The site on this DUF1232 domain-containing protein is chemically mixed: its helices expose aliphatic and aromatic side chains, while charged groups and open stretches of backbone lie close by. A binder has to fit this surface while making up for the water it displaces from polar atoms. The binder here is a nanobody (VHH). Every structure and every effect on binding described below comes from computational prediction, and none is measured.

Target sequence: MKRFDVMLEKDISGYEGEFSDIIHQAPAFYRMMTRLLDDKDLPKSMSPQIIAAIAYFILPEDIIPEDKFGPVGYVDDIYLCAFVAYEVMKETGSSDIISRNWDGGRPVIELVEEILNREKELLGNKKERMMQYIGFDEI

Starting nanobody: EVQLVESGGGLVQPGRSLTLSCAASGFTFESYIMGWYRQAPGKQRELVAAILARRTIYADSVKGRFTISRDNAKNSIYLQMNSLRPEDTALYYCAASSLLDEDQEYWGQGTQVTVSS

Predicted structure:
């Protein structure tokens, strides 16, 4: 098990607070991002967004630090992973690359769609700053 | 072969500045967490700063004084050290950590920074 992956599991272990069902998926989303980066079929144009999503996890900014708010701070990280996964599906025209790199307990495509549909609830007004970070601007 | 080569260390007076550089080769630079660590005599090695993509972190002791930066085109990272203090005296190491294999970790030889009156 990867070192950061082990830390994520520990941090969220036993968490039952707000968004707990999504937050418990954090290790699976992290693993999916690292596996996508290593997948031969990943379009090279998507590598920077995958790396950015991984960096969001492992090098957290002082916007919502986990120490200040506990595991709820991973909600932004998970949303970004879902957003990047959706962009990969759009670029490849298929969900196959996402599904084969997912090892979570829930069907990943349904989970990704759920997370993206809950943008306001999960991100509030932070969406624009997150999109600027990964090089995407909303109209 | 993986190489990390630091440069820019030296002896400086308190309050002055230095810029450290680390040139990397032998791996896919963009997919590695790059960082600066330091070790003073008799102390444990500590993280100073790390960078991946556009995210950075800093040790509390250097926040506001040190800036890490990354140039993927030159396979290099830098550490701008301002307002140097005697307690910044240490051997400074460049390090690279793989996103894909947690056991793949590379270190440079280190460059000495000495801050003394």
């Amino acid at each position: 098990m990867k070192r950061f992956d082990v830390m994520l599991e520990k941090d969220i272990s036993g968490y039952e607070g707000e968004f707990s069902d999504i937050i418990h998926q954090a290790p699976a989303f992290y693993r999916m991002m690292t596996r996508l980066l290593d997948d031969k079929d990943l379009p090279k144009s998507m590598s920077p967004q995958i790396i950015a999503a991984i960096a969001y996890f492992i090098l957290p900014e002082d916007i919502i630090p986990e120490d200040k708010f506990g595991p709820v701070g991973y909600v932004d990280d998970i949303y970004l992973c879902a957003f990047v996964a959706y962009e990969v599906m759009k670029e490849t025209g298929s969900s196959d690359i996402i599904s084969r790199n997912w090892d979570g307990g829930r069907p990943v495509i349904e989970l990704v769609e759920e997370i993206l549909n809950r943008e306001k609830e999960l991100l509030g007004n932070k969406k624009e700053r997150m999109m600027q970070y990964i090089g995407f601007d909303e109209i | 072969e993986v190489q990390l080569v630091e440069s820019g260390g030296g002896l400086v007076q308190p309050g002055r500045s230095l810029t450290l550089s680390c040139a990397a080769s032998g791996f896919t630079f963009e997919s590695y967490i790059m960082g600066w660590y330091r070790q003073a005599p008799g102390k444990q090695r500590e993280l100073v700063a790390a960078i991946l993509a556009r995210r950075t972190i800093y040790a509390d002791s250097v926040k506001g004084r040190f800036t890490i930066s990354r140039d993927n085109a030159k396979n290099s990272i830098y550490l701008q050290m301002n307002s140097l203090r005697p307690e910044d005296t240490a051997l400074y190491y460049c390090a690279a950590s793989s996103l894909l294999d947690e056991d793949q970790e590379y270190w440079g030889q280190g460059t000495q920074v000495t801050v003394s009156s």

Residues are numbered sequentially along each chain, not by an antibody scheme. Each step mutates the working design, meaning the best one so far, and is compared with it.

## Step 1: L52->N

Here L52->N sharply lowers predicted binding. In CDR2 of the binder, L52 rests against target I51, A55 and I58, whereas the variant cannot be placed reliably on the target. Asparagine is close to leucine in size, so the likely cost is a polar amide in a nonpolar patch. L52 stays.

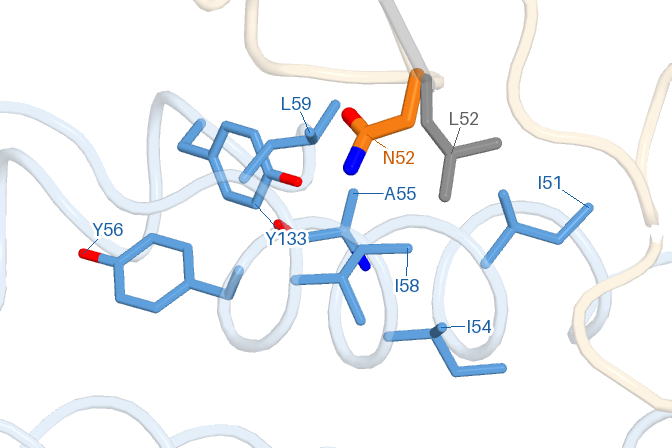
L52->N laid onto the earlier design's pose, with the old side chain in gray, the new one in orange and target residues, including I51, A55 and I58, in blue. These views use one predicted model apiece and draw its polar contacts as dashes; the description keeps to bonds found in a majority of the models.

## Step 2: I33->V

In the I33->V variant, the modelled interaction with the target is strengthened. This CDR1 residue packs against target I58 as isoleucine but only grazes it as valine, which is one carbon smaller. The contacts do not explain the gain. V33 enters the working design.

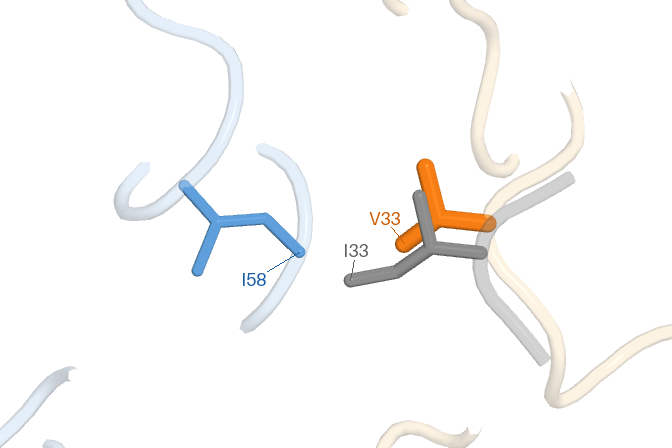
I33->V beside target I58.

## Step 3: A50->V/R55->S

Introduced into this binder, A50->V/R55->S is a major setback for predicted binding. In CDR2, A50 only brushes target L59, but R55 lies against target A55, Y56, L59, E61 and Y133 and hydrogen bonds to the L59 backbone. The variant has no dependable binding geometry. Serine may be too short to cover that surface, or valine may crowd its neighbours; the two effects cannot be separated. Neither mutation is kept.

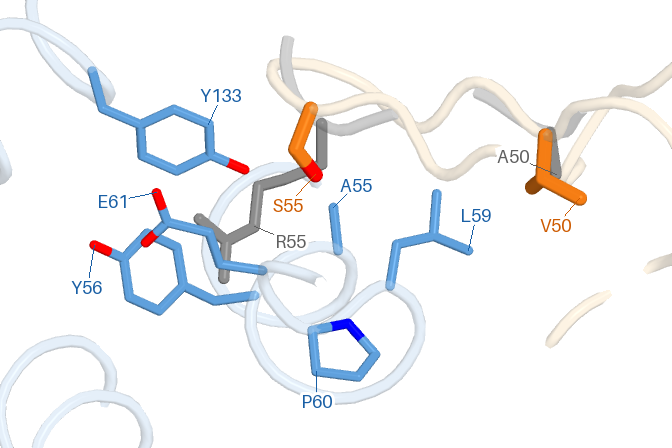
A50->V/R55->S laid onto the earlier design's pose, near target Y56, L59, E61 and Y133.

## Step 4: L52->F

Here L52->F greatly reduces computed binding. The binder's leucine contacts target I51, I54, A55 and I58, and with phenylalanine no clear pose emerges. Since both a polar residue and a larger nonpolar one fare badly, this position appears to depend on shape as well as hydrophobicity. Leucine is retained.

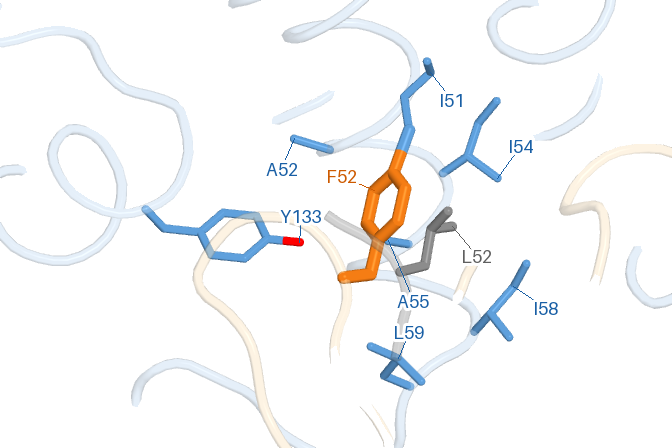
L52->F with target I51, I54, A55 and I58.

## Step 5: R55->E/E102->R

In the R55->E/E102->R variant, the predicted interaction is severely weakened. Before these charge reversals, binder R55 covers the patch around target L59 and E61, while E102 in CDR3 contacts target M1 and R3 and hydrogen bonds to the M1 backbone. Afterwards the binder's placement is uncertain. Repulsion is plausible near either target E61 or target R3, and neither mutation can be singled out. Both are dropped.

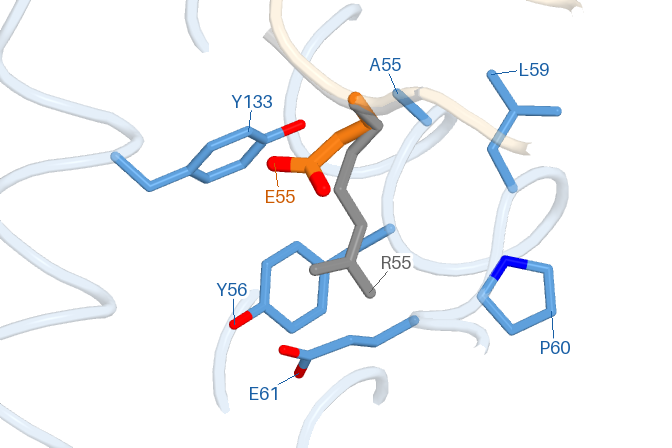
R55->E laid onto the earlier design's pose, near target Y56, L59, E61 and Y133.

## Step 6: I57->N

Introduced into CDR2, I57->N is a neutral change for predicted binding. Isoleucine packs against target L59, whereas asparagine just reaches target L59 and P60. Binder E102 also loses its packing with target M1. These contacts seem to contribute little, and the working design keeps I57.

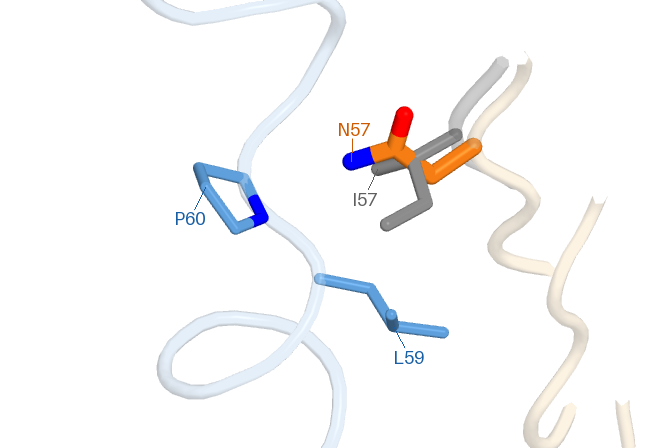
I57->N beside target L59 and P60.

## Step 7: S31->Y

Here S31->Y raises predicted binding. The small CDR1 serine hardly reaches target L37 and I51, while tyrosine packs against both. Its ring probably helps by covering aliphatic helix surface that serine leaves exposed. Y31 is carried forward with V33.

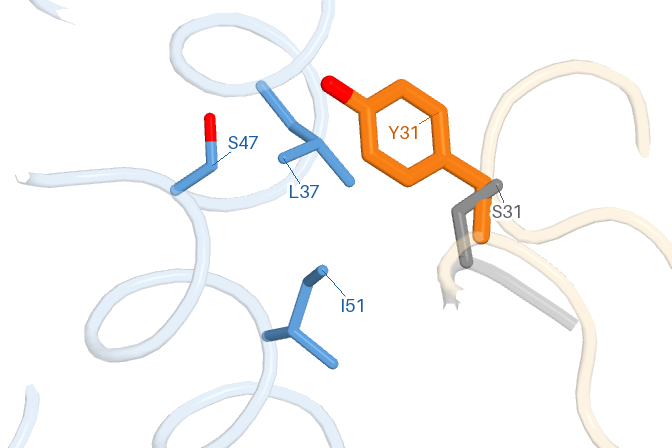
S31->Y with target L37, S47 and I51.

## Step 8: Q104->L

In the Q104->L variant, the computed interaction is preserved. Neither side chain makes a lasting contact with the target from this CDR3 position, so the added hydrophobic surface presumably has nothing to cover. Q104 stays.

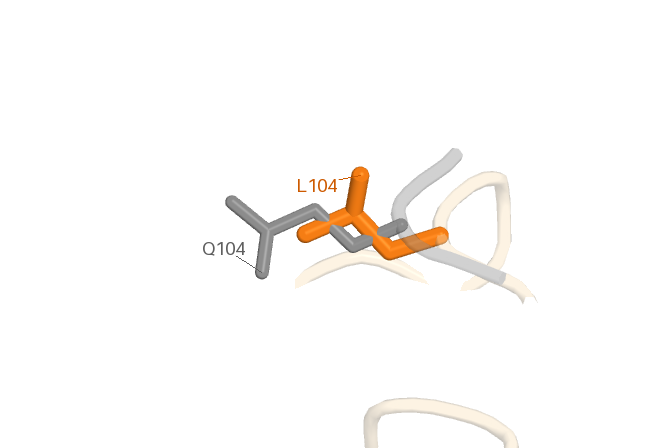
Q104->L, with no target residue close enough to be drawn.

## Step 9: I57->N

Introduced into the binder that now carries Y31, I57->N is again predicted to be neutral. Packing against target L59 gives way to glancing contact with L59 and P60, while binder L52 gains contact with target I54. The working design is unchanged.

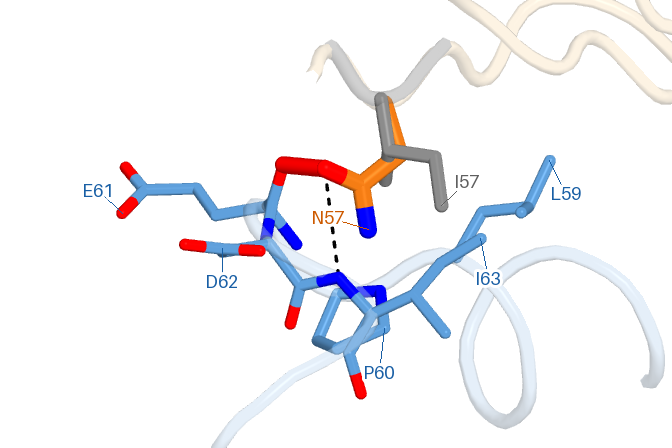
I57->N beside target residues L59 to I63.

## Step 10: I57->K

Here I57->K keeps modelled binding steady. Lysine only skims target L59, where isoleucine packs, and forms no salt bridge with nearby target E61 or D62. The position thus appears to tolerate nonpolar, polar and positive side chains. Lysine is not adopted.

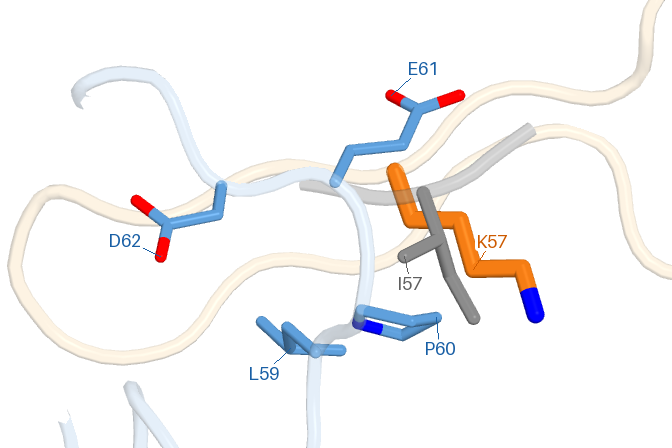
I57->K with target L59, P60, E61 and D62.

## Step 11: R54->F/E102->Y

In the R54->F/E102->Y variant, the predicted interaction is weakened. R54 in CDR2 hydrogen bonds to the backbone of target Q132 and packs against target Y133; phenylalanine retains only a light touch on Y133. Tyrosine at binder position 102 still contacts target R3 but lacks the glutamate's hydrogen bond to the target F4 backbone.

Elsewhere, binder L99 loses contact with target L37 and I51, while binder L52 gains target I54. The missing hydrogen bonds are a plausible cause, though the loss cannot be assigned to one mutation. Neither is kept.

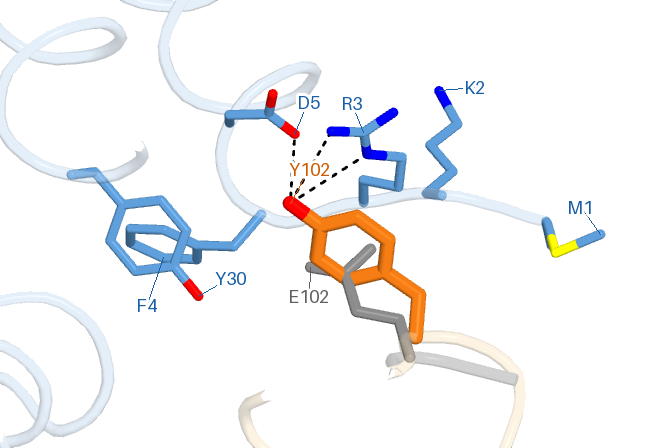
E102->Y near target K2, R3, F4 and Y30.

## Step 12: I57->N/L99->I

Introduced together, I57->N/L99->I is an improvement for predicted binding. In CDR3, I99 preserves the leucine's packing against target L37, I51 and I54 and adds a backbone hydrogen bond to target K2. Binder N57 trades packing against target L59 for faint contact with L59 and D62. Binder R55 also gains a salt bridge with target E61, and framework residue K63 meets target D62.

Because I57->N alone is neutral in the same background, the gain probably depends on L99->I, by itself or in combination. Branching closer to the backbone may settle the loop differently. Both mutations join the working design.

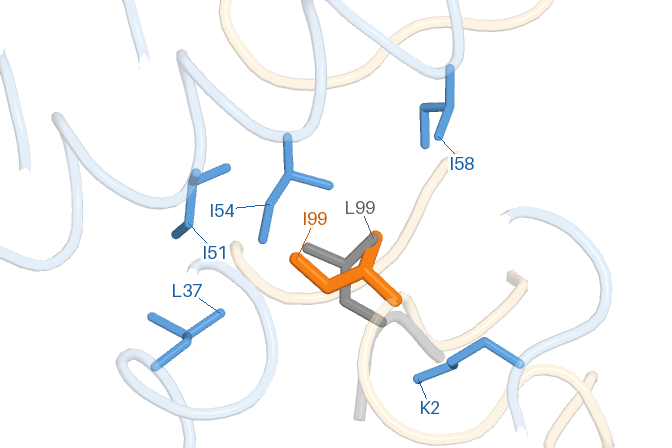
L99->I with target K2, L37, I51 and I54.

## Step 13: R54->M/Y58->R

Here R54->M/Y58->R lowers computed binding. Both positions lie in CDR2. Methionine cannot donate the arginine's hydrogen bond to the target Q132 backbone and scarcely reaches target Y133. Binder Y58 makes a backbone hydrogen bond to target D62, whereas R58 has no persistent contact. Both variants that replace R54 fare worse, which suggests that it matters, but each carries a second mutation. R54 and Y58 stay.

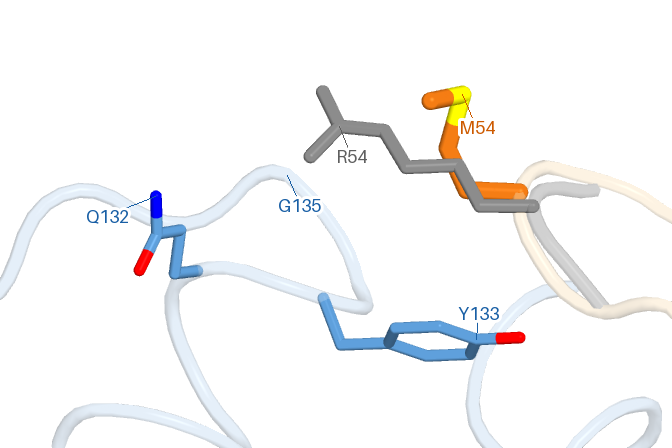
R54->M with target Q132, Y133 and G135.

## Step 14: R55->W

In the R55->W variant, the modelled interaction is greatly weakened. Tryptophan keeps contact with target A55 and Y133 and adds target A52 and I134, but gives up target Y56, L59 and E61, including the salt bridge. Binder R54, K63 and I99 lose packing with target Y133, D62 and I51, respectively, although binder E102 gains contacts with target F4 and Y30. The rigid ring probably cannot follow the path of the flexible arginine and unsettles the wider interface. R55 is retained.

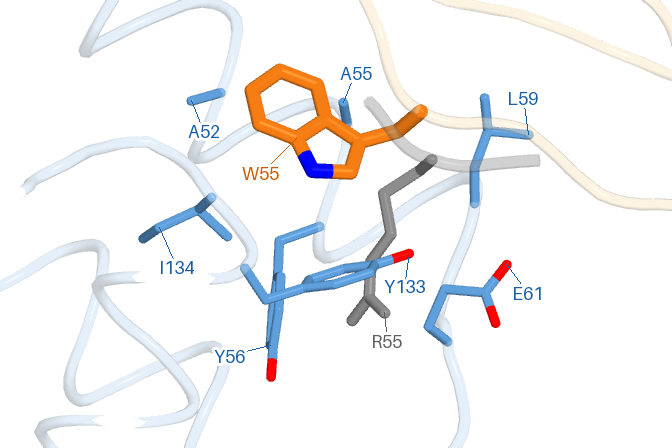
R55->W among target A52, A55, Y56, L59, E61, Y133 and I134.

## Step 15: R55->K

Introduced at the same position, R55->K is a neutral change for expected binding. Like arginine, lysine lies along target A55, Y56, L59 and Y133, but it does not engage target E61. Binder E102 gains packing with target F4. The salt bridge therefore looks dispensable, and a long, flexible, positive side chain seems sufficient. The working design keeps arginine.

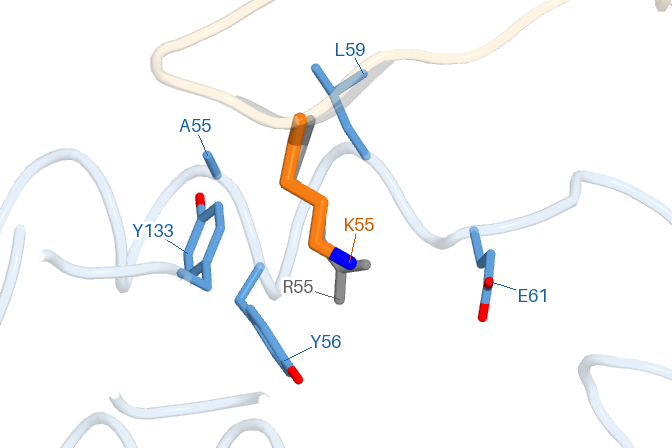
R55->K with target A55, Y56, L59, E61 and Y133.

## Step 16: L100->D

Here L100->D lowers predicted binding by a large margin. L100 in CDR3 packs against target T34, L37 and D38 and makes a backbone hydrogen bond to target K2. Aspartate loses these contacts and puts a negative charge next to target D38. Binder K63 also parts from target D62, and binder E102 from target R3. Lost packing and charge repulsion probably act together. L100 stays.

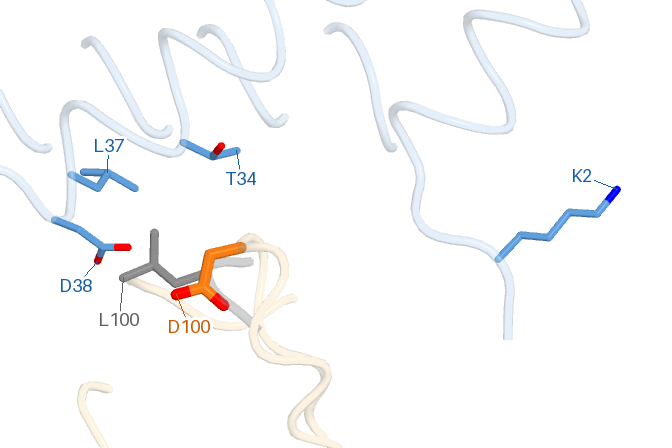
L100->D with target K2, T34, L37 and D38.

## The resulting design

The best design overall is that of step 12, which carries I33->V/S31->Y/I57->N/L99->I. It is predicted to bind far better than the starting nanobody, and its interface is modelled with confidence.

Final nanobody: EVQLVESGGGLVQPGRSLTLSCAASGFTFEYYVMGWYRQAPGKQRELVAAILARRTNYADSVKGRFTISRDNAKNSIYLQMNSLRPEDTALYYCAASSILDEDQEYWGQGTQVTVSS

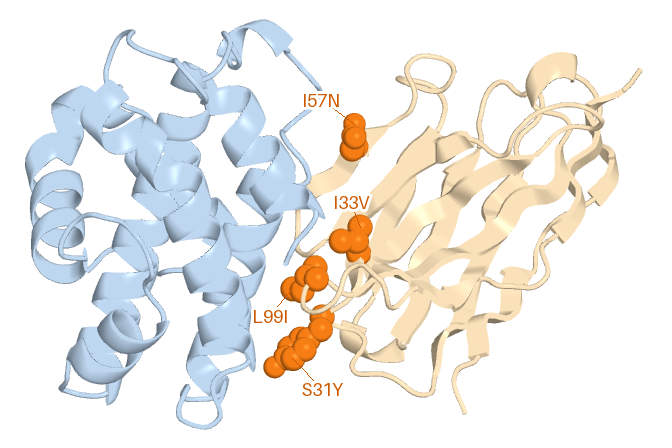
The whole final complex, with the target in pale blue, the binder in pale orange and the side chains that differ from the start as orange spheres.

## What this target wants from a binder

The predictions favor well-fitted nonpolar cover for the target's helices. On the binder, this means an aromatic Y31 over target L37 and I51, L52 against target I51, A55 and I58, and aliphatic I99 and L100 around target L37. Valine is preferred to isoleucine at binder position 33.

Around this core, they favor arginine or lysine at binder position 55, stretched across target Y56, L59 and Y133. They also support keeping binder R54 and E102, which hydrogen bond to the target backbone at Q132 and at R3 and F4, respectively, and binder Y58 next to target D62, although the evidence for these three comes only from paired mutations. Binder positions 57 and 104 tolerate the substitutions tried.

The changes to avoid, by these predictions, are a polar or bulky aromatic residue at binder position 52, tryptophan at 55 (and possibly short or acidic residues there), and an acidic residue at 100, where it faces target D38.